Researcher: The target is a Companilactobacillus bacteriocin immunity protein: MKLNDNSEAKKVLSELYTDMNNAENVDTDGYCKELILSTYNLLDENYSLTHLFGKLKEDKKVLKALDGMGSGEDYMQKIDWMSHNPGFTVE

The starting binder is a nanobody: QVQLVESGGGLVQPRGSLRLSCAASGFTSSIILVSWYRQAPGKEREMVSTITMDIGFENYSDSVKGRFTISRDNAKNTVYLHMNSLKPEDTAVYYCNAYTKYGSPWGQGTQVTVSS

Backbone model:
């Protein structure tokens, strides 16, 4: 039924990347945007979703960037969800 | 290594349309995401649109949402930006960028001019 659960994680990361690039005075050194894309790349490798999203959730620069975004609370909820759900299938 | 070449820019009247192309060559299987950016004279470069190369998920800035469409043709290693309802404020040099594991190369840019 569903192709895989990594598709939703990929959507969240790509949306965040775009929205963060469009946010004024957020992540001006590019650190968070680079981390987001490198995390996207790792989703197809042998890493757990909870580990990858847990590292994003704990990164203080990521937290600061999200706090500066109008959509930041929505993204924080999505990241938190991904960090606590150990790959339950959505079949 | 990945090389990108943009094309399709030109002079167009307001409310007109253009299609930009970003042709990739080299290690194109390493490309994760392609972005279109633009830079108007005297302004900072800004992101316009992105597409993920594996699943084709599209994102747009608010300034172009509903007017521009990004698409890909993986067989041709080409990403397109279909620009409709063009406004004078869309005048800029448009650049494509590819994010890869080996670096994030840029194309040379293509000029889009919307007459006022």
């Amino acid at each position: 039924m569903k192709l895989n659960d990594n598709s939703e994680a990929k959507k969240v990361l790509s949306e965040l990347y775009t929205d963060m690039n469009n946010a004024e005075n957020v992540d001006t050194d590019g650190y968070c945007k680079e981390l987001i894309l490198s995390t996207y790349n790792l989703l197809d490798e042998n890493y757990s979703l909870t580990h990858l999203f847990g590292k994003l959730k704990e990164d203080k620069k990521v937290l600061k960037a999200l706090d500066g975004m109008g959509s930041g609370e929505d993204y924080m909820q999505k990241i938190d969800w991904m960090s606590h759900n150990p790959g339950f299938t959505v079949e | 290594q990945v090389q990108l070449v943009e094309s399709g820019g030109g002079l167009v009247q307001p409310r007109g349309s253009l299609r930009l192309s970003c042709a990739a060559s080299g290690f194109t299987s390493s490309i994760i995401l392609v972005s279109w950016y633009r830079q108007a004279p005297g302004k900072e470069r800004e992101m316009v649109s992105t597409i993920t190369m594996d699943i084709g998920f599209e994102n747009y800035s608010d300034s172009v949402k509903g007017r521009f469409t990004i698409s890909r043709d993986n067989a041709k290693n080409t990403v397109y930006l279909h620009m409709n309802s063009l406004k004078p404020e869309d005048t800029a040099v448009y650049y494509c960028n590819a994010y890869t594991k080996y670096g994030s190369p840029w194309g040379q840019g293509t000029q889009v001019t919307v007459s006022s």

Where does it sit?

Modeller: On a helical surface running from target Lys10 through Tyr17 and Thr18 to Leu37 and Tyr40. All three CDR loops and framework Met47 make contact. Numbering is sequential, without an antibody scheme. Every structure and outcome here is computed, with no measurement behind it.

Researcher: Does p.Ser104Asn in CDR3 make it a weaker binder?

Modeller: Not weaker, just about equivalent in the prediction. Ser104 has no stable contact, and asparagine only grazes target Glu34. Binder Thr52 gains a hydrogen bond to target Tyr40, but the starting design remains the reference, our best so far.

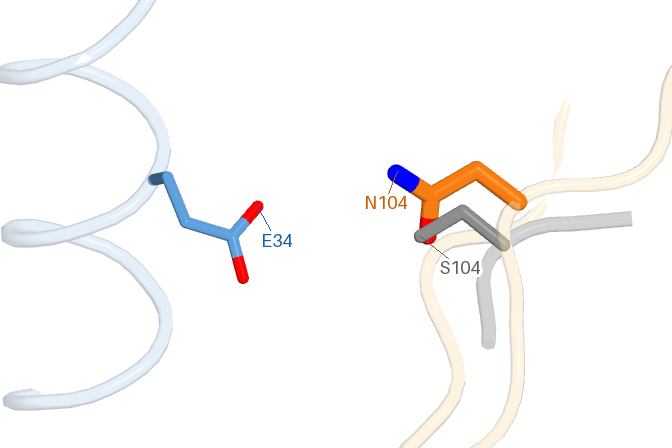
The p.Ser104Asn substitution beside target Glu34, with the old side chain gray, the new one orange and target residues blue. Each close-up shows one of several predicted models, with close polar atoms joined by dashes; the text goes by what most predictions agree on, which may be fewer bonds.

Researcher: Do p.Ile32Gln and p.Leu33Trp in CDR1, with p.Ile55Gln in CDR2, reduce binding?

Modeller: Yes, predicted binding falls sharply. In the reference, Ile32 rests against target Tyr40 and Asn41, Leu33 against target Tyr17, and Ile55 against target Lys10. The variant cannot be placed reliably. Lost hydrophobic packing or crowding could be responsible, but no substitution can be singled out.

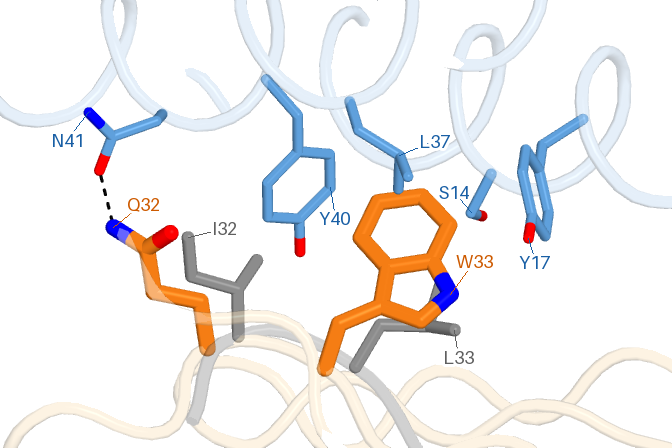
The p.Leu33Trp and p.Ile32Gln substitutions with target Tyr17, Leu37, Tyr40 and Asn41.

Researcher: Is p.Thr52Trp in CDR2 tolerated without loss of affinity?

Modeller: No, modelled affinity drops. Threonine lies against target Tyr40, while tryptophan also reaches target Ser14, Tyr17 and Leu37. However, binder Thr50 loses its packing against target Tyr17, and binder Phe57 trades target Glu15 for Lys10. The large ring seems to unsettle its neighbours.

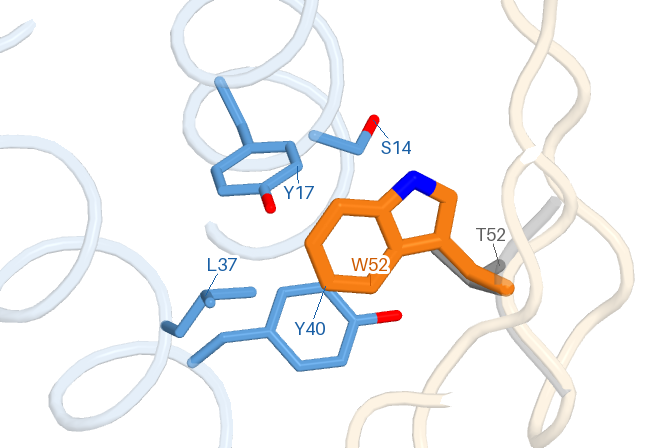
The p.Thr52Trp substitution with target Ser14, Tyr17, Leu37 and Tyr40.

Researcher: Should I expect a boost from combining p.Asp54Tyr, p.Asn59His and p.Lys101His?

Modeller: No, expect a steep decline. In CDR2, Asp54 forms a salt bridge with target Lys10 and a hydrogen bond to target Tyr40, while Asn59 hydrogen-bonds to target Ser14. Lys101 in CDR3 only brushes target Asn41 and Glu45. The variant has no dependable placement, perhaps because those CDR2 bonds are disrupted, though this trial cannot separate the causes.

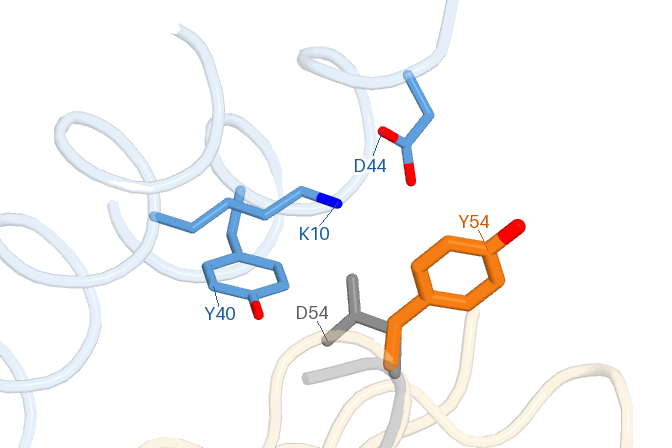
The p.Asp54Tyr substitution overlaid on the reference pose, with target Lys10, Tyr40 and Asp44.

Researcher: Is p.Asp54Val alone stronger or weaker than the reference?

Modeller: Far weaker, by prediction, and its position becomes uncertain. Valine removes a possible repulsion from nearby target Asp44, but can form neither the salt bridge nor the hydrogen bond. Those apparently matter more.

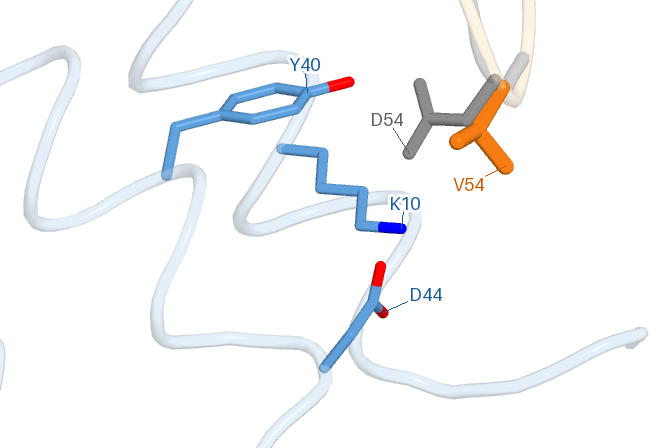
The p.Asp54Val substitution overlaid on the reference pose, with target Lys10, Tyr40 and Asp44.

Researcher: Is p.Ser35Met in CDR1 likely to gain or lose affinity?

Modeller: It is predicted to lose affinity. Serine hardly reaches target Tyr17. Methionine packs against that ring, but binder Leu33 and Thr50 stop doing so, and binder Tyr99 loses its packing with target Glu34. The longer side chain probably displaces useful contacts.

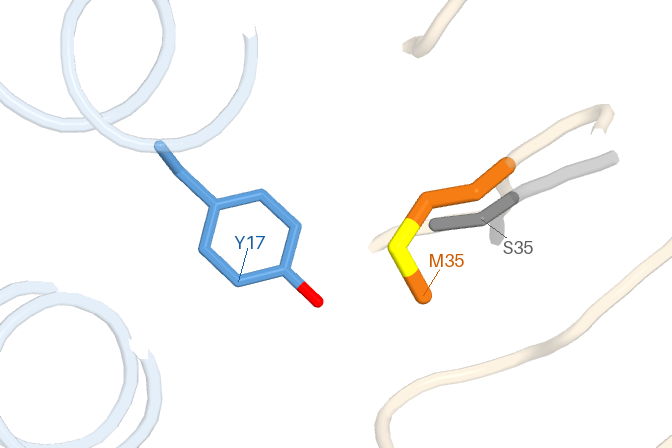
The p.Ser35Met substitution beside target Tyr17.

Researcher: Does p.Asp54Trp make a weaker binder?

Modeller: Yes, a much weaker one is predicted, with no convincing binding geometry. Tryptophan offers more packing surface, but that seems no replacement for a compact negative charge beside target Lys10.

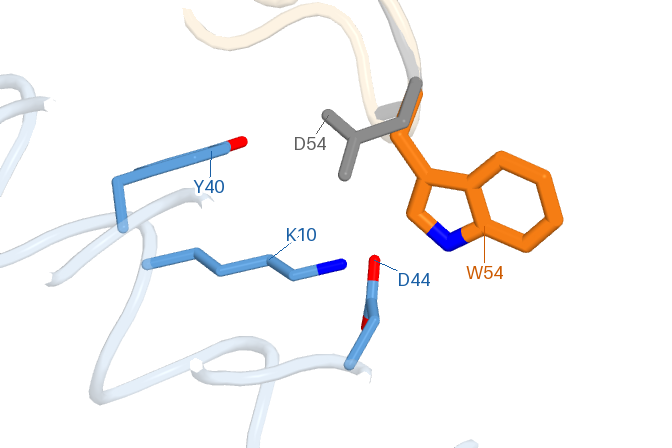
The p.Asp54Trp substitution overlaid on the reference pose, with target Lys10, Tyr40 and Asp44.

Researcher: Do p.Phe57Leu and p.Glu58Gln in CDR2, with p.Tyr99Phe in CDR3, reduce binding?

Modeller: No, they increase predicted binding, and all three enter the new reference. Leu57 lies against target Lys10 and Lys11, where phenylalanine meets Lys11 and Glu15. Leucine may suit the lysines' hydrocarbon stems. Position 58 has no lasting contact either way. Phe99 gives up a hydrogen bond to target Glu34 but still packs against it and Leu37, and binder Thr52 gains a hydrogen bond to target Tyr40. Which substitution helps is unresolved.

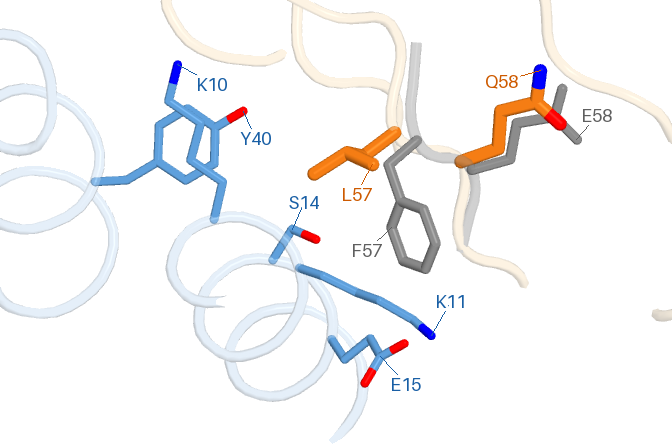
The p.Phe57Leu and p.Glu58Gln substitutions with target Lys10, Lys11 and Glu15.

Researcher: Is p.Thr50Asn in CDR2 tolerated?

Modeller: Yes, and computed affinity even improves, so this becomes the reference. Asparagine keeps the hydrogen bond to target Thr18 but loses the packing against target Tyr17. Binder Asn59 also loses its bond to the backbone of target Ser14 and its contact with target Glu15. These losses do not explain the gain.

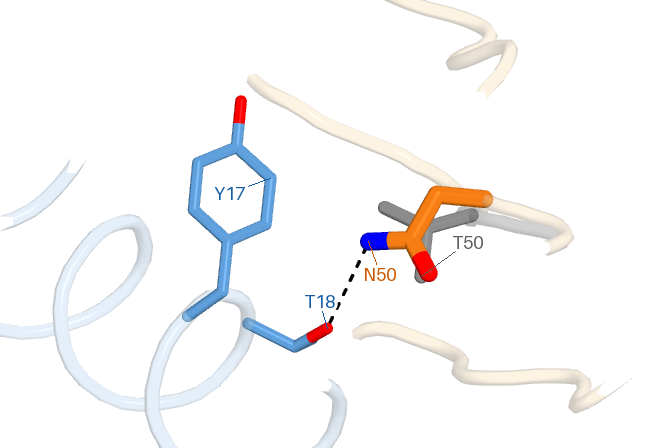
The p.Thr50Asn substitution with target Tyr17 and Thr18.

Researcher: Should I expect p.Asn59Thr to boost binding?

Modeller: No, expect a large decline. Asn59 still hydrogen-bonds to target Ser14 and leans on target Thr18, whereas the variant finds no reliable fit. Threonine is polar too, but its shorter, branched side chain may not reach as the amide does.

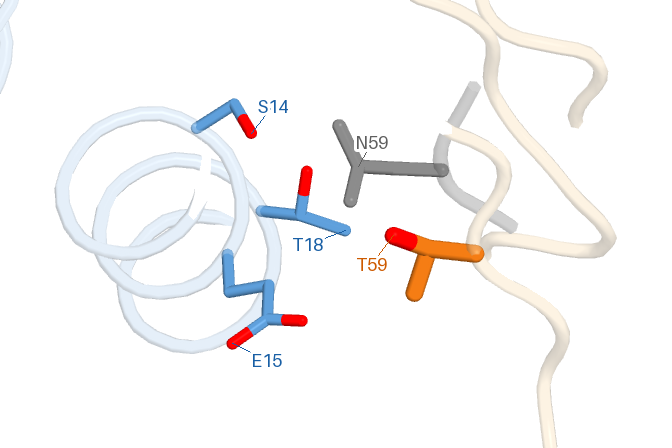
The p.Asn59Thr substitution with target Ser14, Glu15 and Thr18.

Researcher: Which describes p.Thr28Ile in CDR1, stronger or weaker?

Modeller: Neither; predicted binding is about equal, and the reference stands. Neither side chain makes sustained contact, so the added hydrophobic surface apparently has no partner.

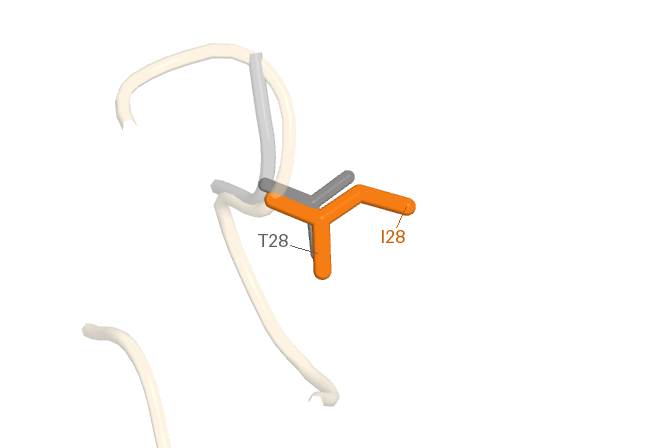
The p.Thr28Ile substitution, with no target residue close enough to draw.

Researcher: Assess whether p.Val34Ile in CDR1 gains or loses affinity.

Modeller: Likely neither; modelled affinity roughly holds. This conservative change makes no steady contact with the target before or after, and Val34 stays.

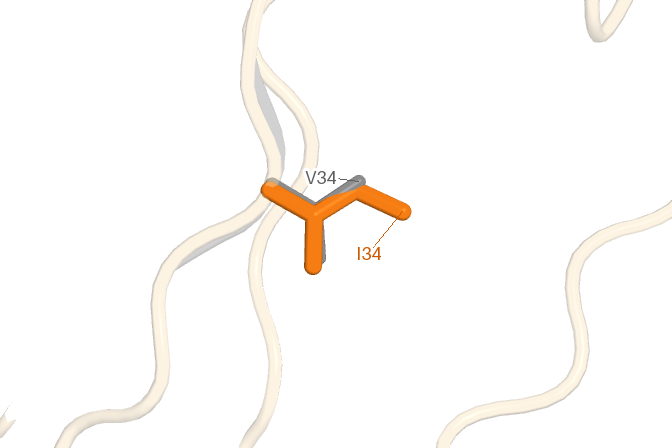
The p.Val34Ile substitution, with no target residue near enough to show.

Researcher: Does p.Leu57Ile weaken the binder?

Modeller: No, it is predicted to be about equivalent. Both isomers pack against target Lys10 and Lys11, suggesting that the branch point matters little here. The reference keeps leucine.

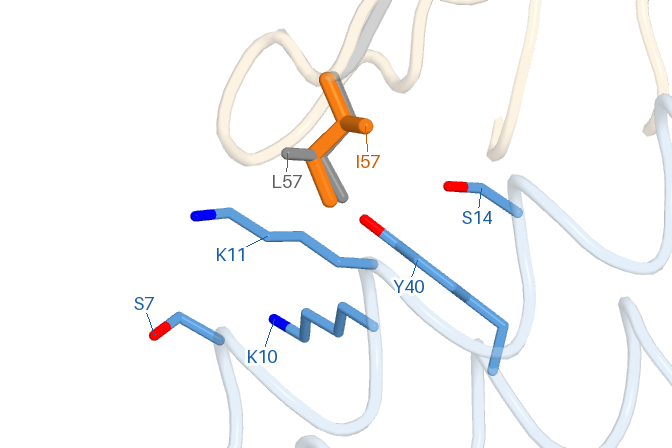
The p.Leu57Ile substitution with target Ser7, Lys10 and Lys11.

Researcher: Does p.Leu33Ile reduce binding?

Modeller: No, computed binding stays about level. Isoleucine retains target Tyr17 and also reaches target Leu37, but the extra contact brings no clear benefit, so Leu33 remains.

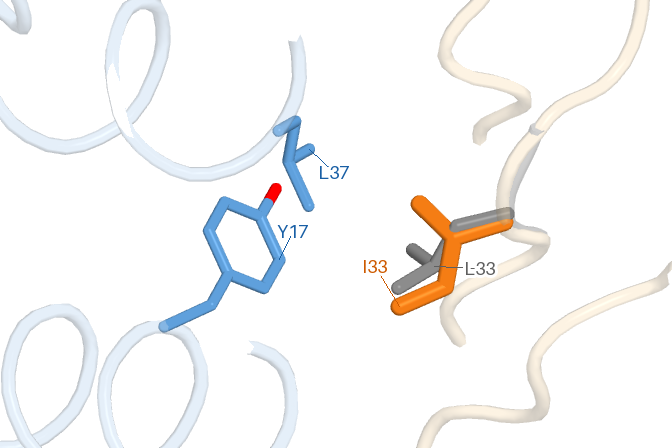
The p.Leu33Ile substitution with target Tyr17 and Leu37.

Researcher: Is p.Ile32Thr tolerated without loss of affinity?

Modeller: Yes, predicted affinity improves, and it joins the reference. Threonine is branched like isoleucine and preserves the packing against target Tyr40 and Asn41. It adds a hydrogen bond to that asparagine, a plausible source of the gain.

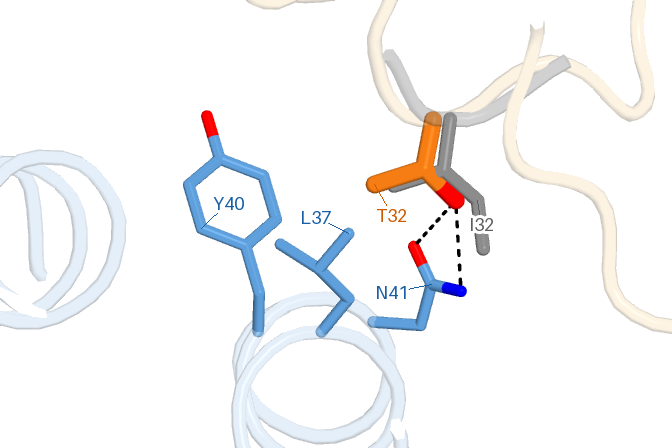
The p.Ile32Thr substitution with target Leu37, Tyr40 and Asn41.

Researcher: Should I expect a boost from p.Asp54Ser?

Modeller: No, expect a severe decline, with no trustworthy placement. Serine is small and can hydrogen-bond, but cannot form the salt bridge to target Lys10. Alongside the other replacements here, this points to the lost charge more than to size.

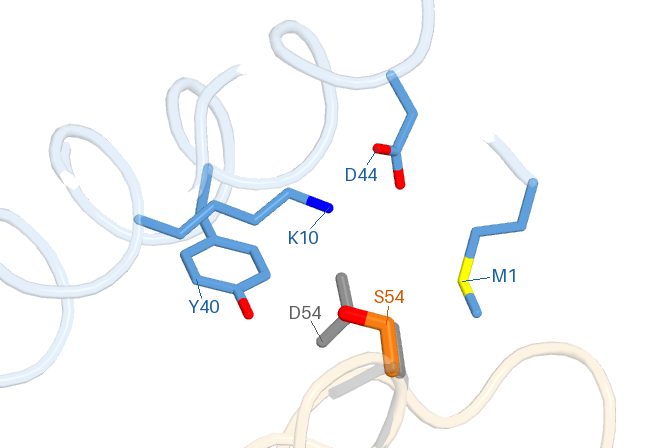
The p.Asp54Ser substitution overlaid on the reference pose, with target Lys10, Tyr40 and Asp44.

Researcher: Which design is best overall?

Modeller: The one carrying p.Ile32Thr, p.Thr50Asn, p.Phe57Leu, p.Glu58Gln and p.Tyr99Phe. It is predicted to bind far better than the start, with a confidently modelled interface: QVQLVESGGGLVQPRGSLRLSCAASGFTSSITLVSWYRQAPGKEREMVSNITMDIGLQNYSDSVKGRFTISRDNAKNTVYLHMNSLKPEDTAVYYCNAFTKYGSPWGQGTQVTVSS

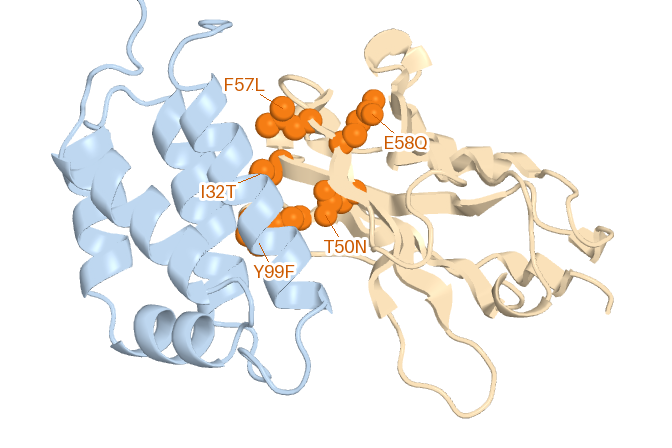
The final complex, with the target pale blue, the binder pale orange and side chains that differ from the start as orange spheres.

Researcher: What does this target want from a binder?

Modeller: The predictions favor specific polar anchors in CDR2: Asp54 for target Lys10 and Tyr40, and Asn59 for target Ser14. Around them, compact hydrogen-bonding residues do well, with binder Thr32, Asn50 and Thr52 engaging target Asn41, Thr18 and Tyr40 respectively.

Hydrophobic packing completes the site. Leucine or isoleucine serves at 33 against target Tyr17 and at 57 along the target lysines, beside binder Ile55, while Phe99 covers target Glu34 and Leu37. Framework Tyr37 and Met47 both meet target Asn21, though no trial probes them.

The predictions argue against replacing Asp54 or Asn59, and against bulk at 35 or 52, where new contacts seem to come at the expense of existing ones.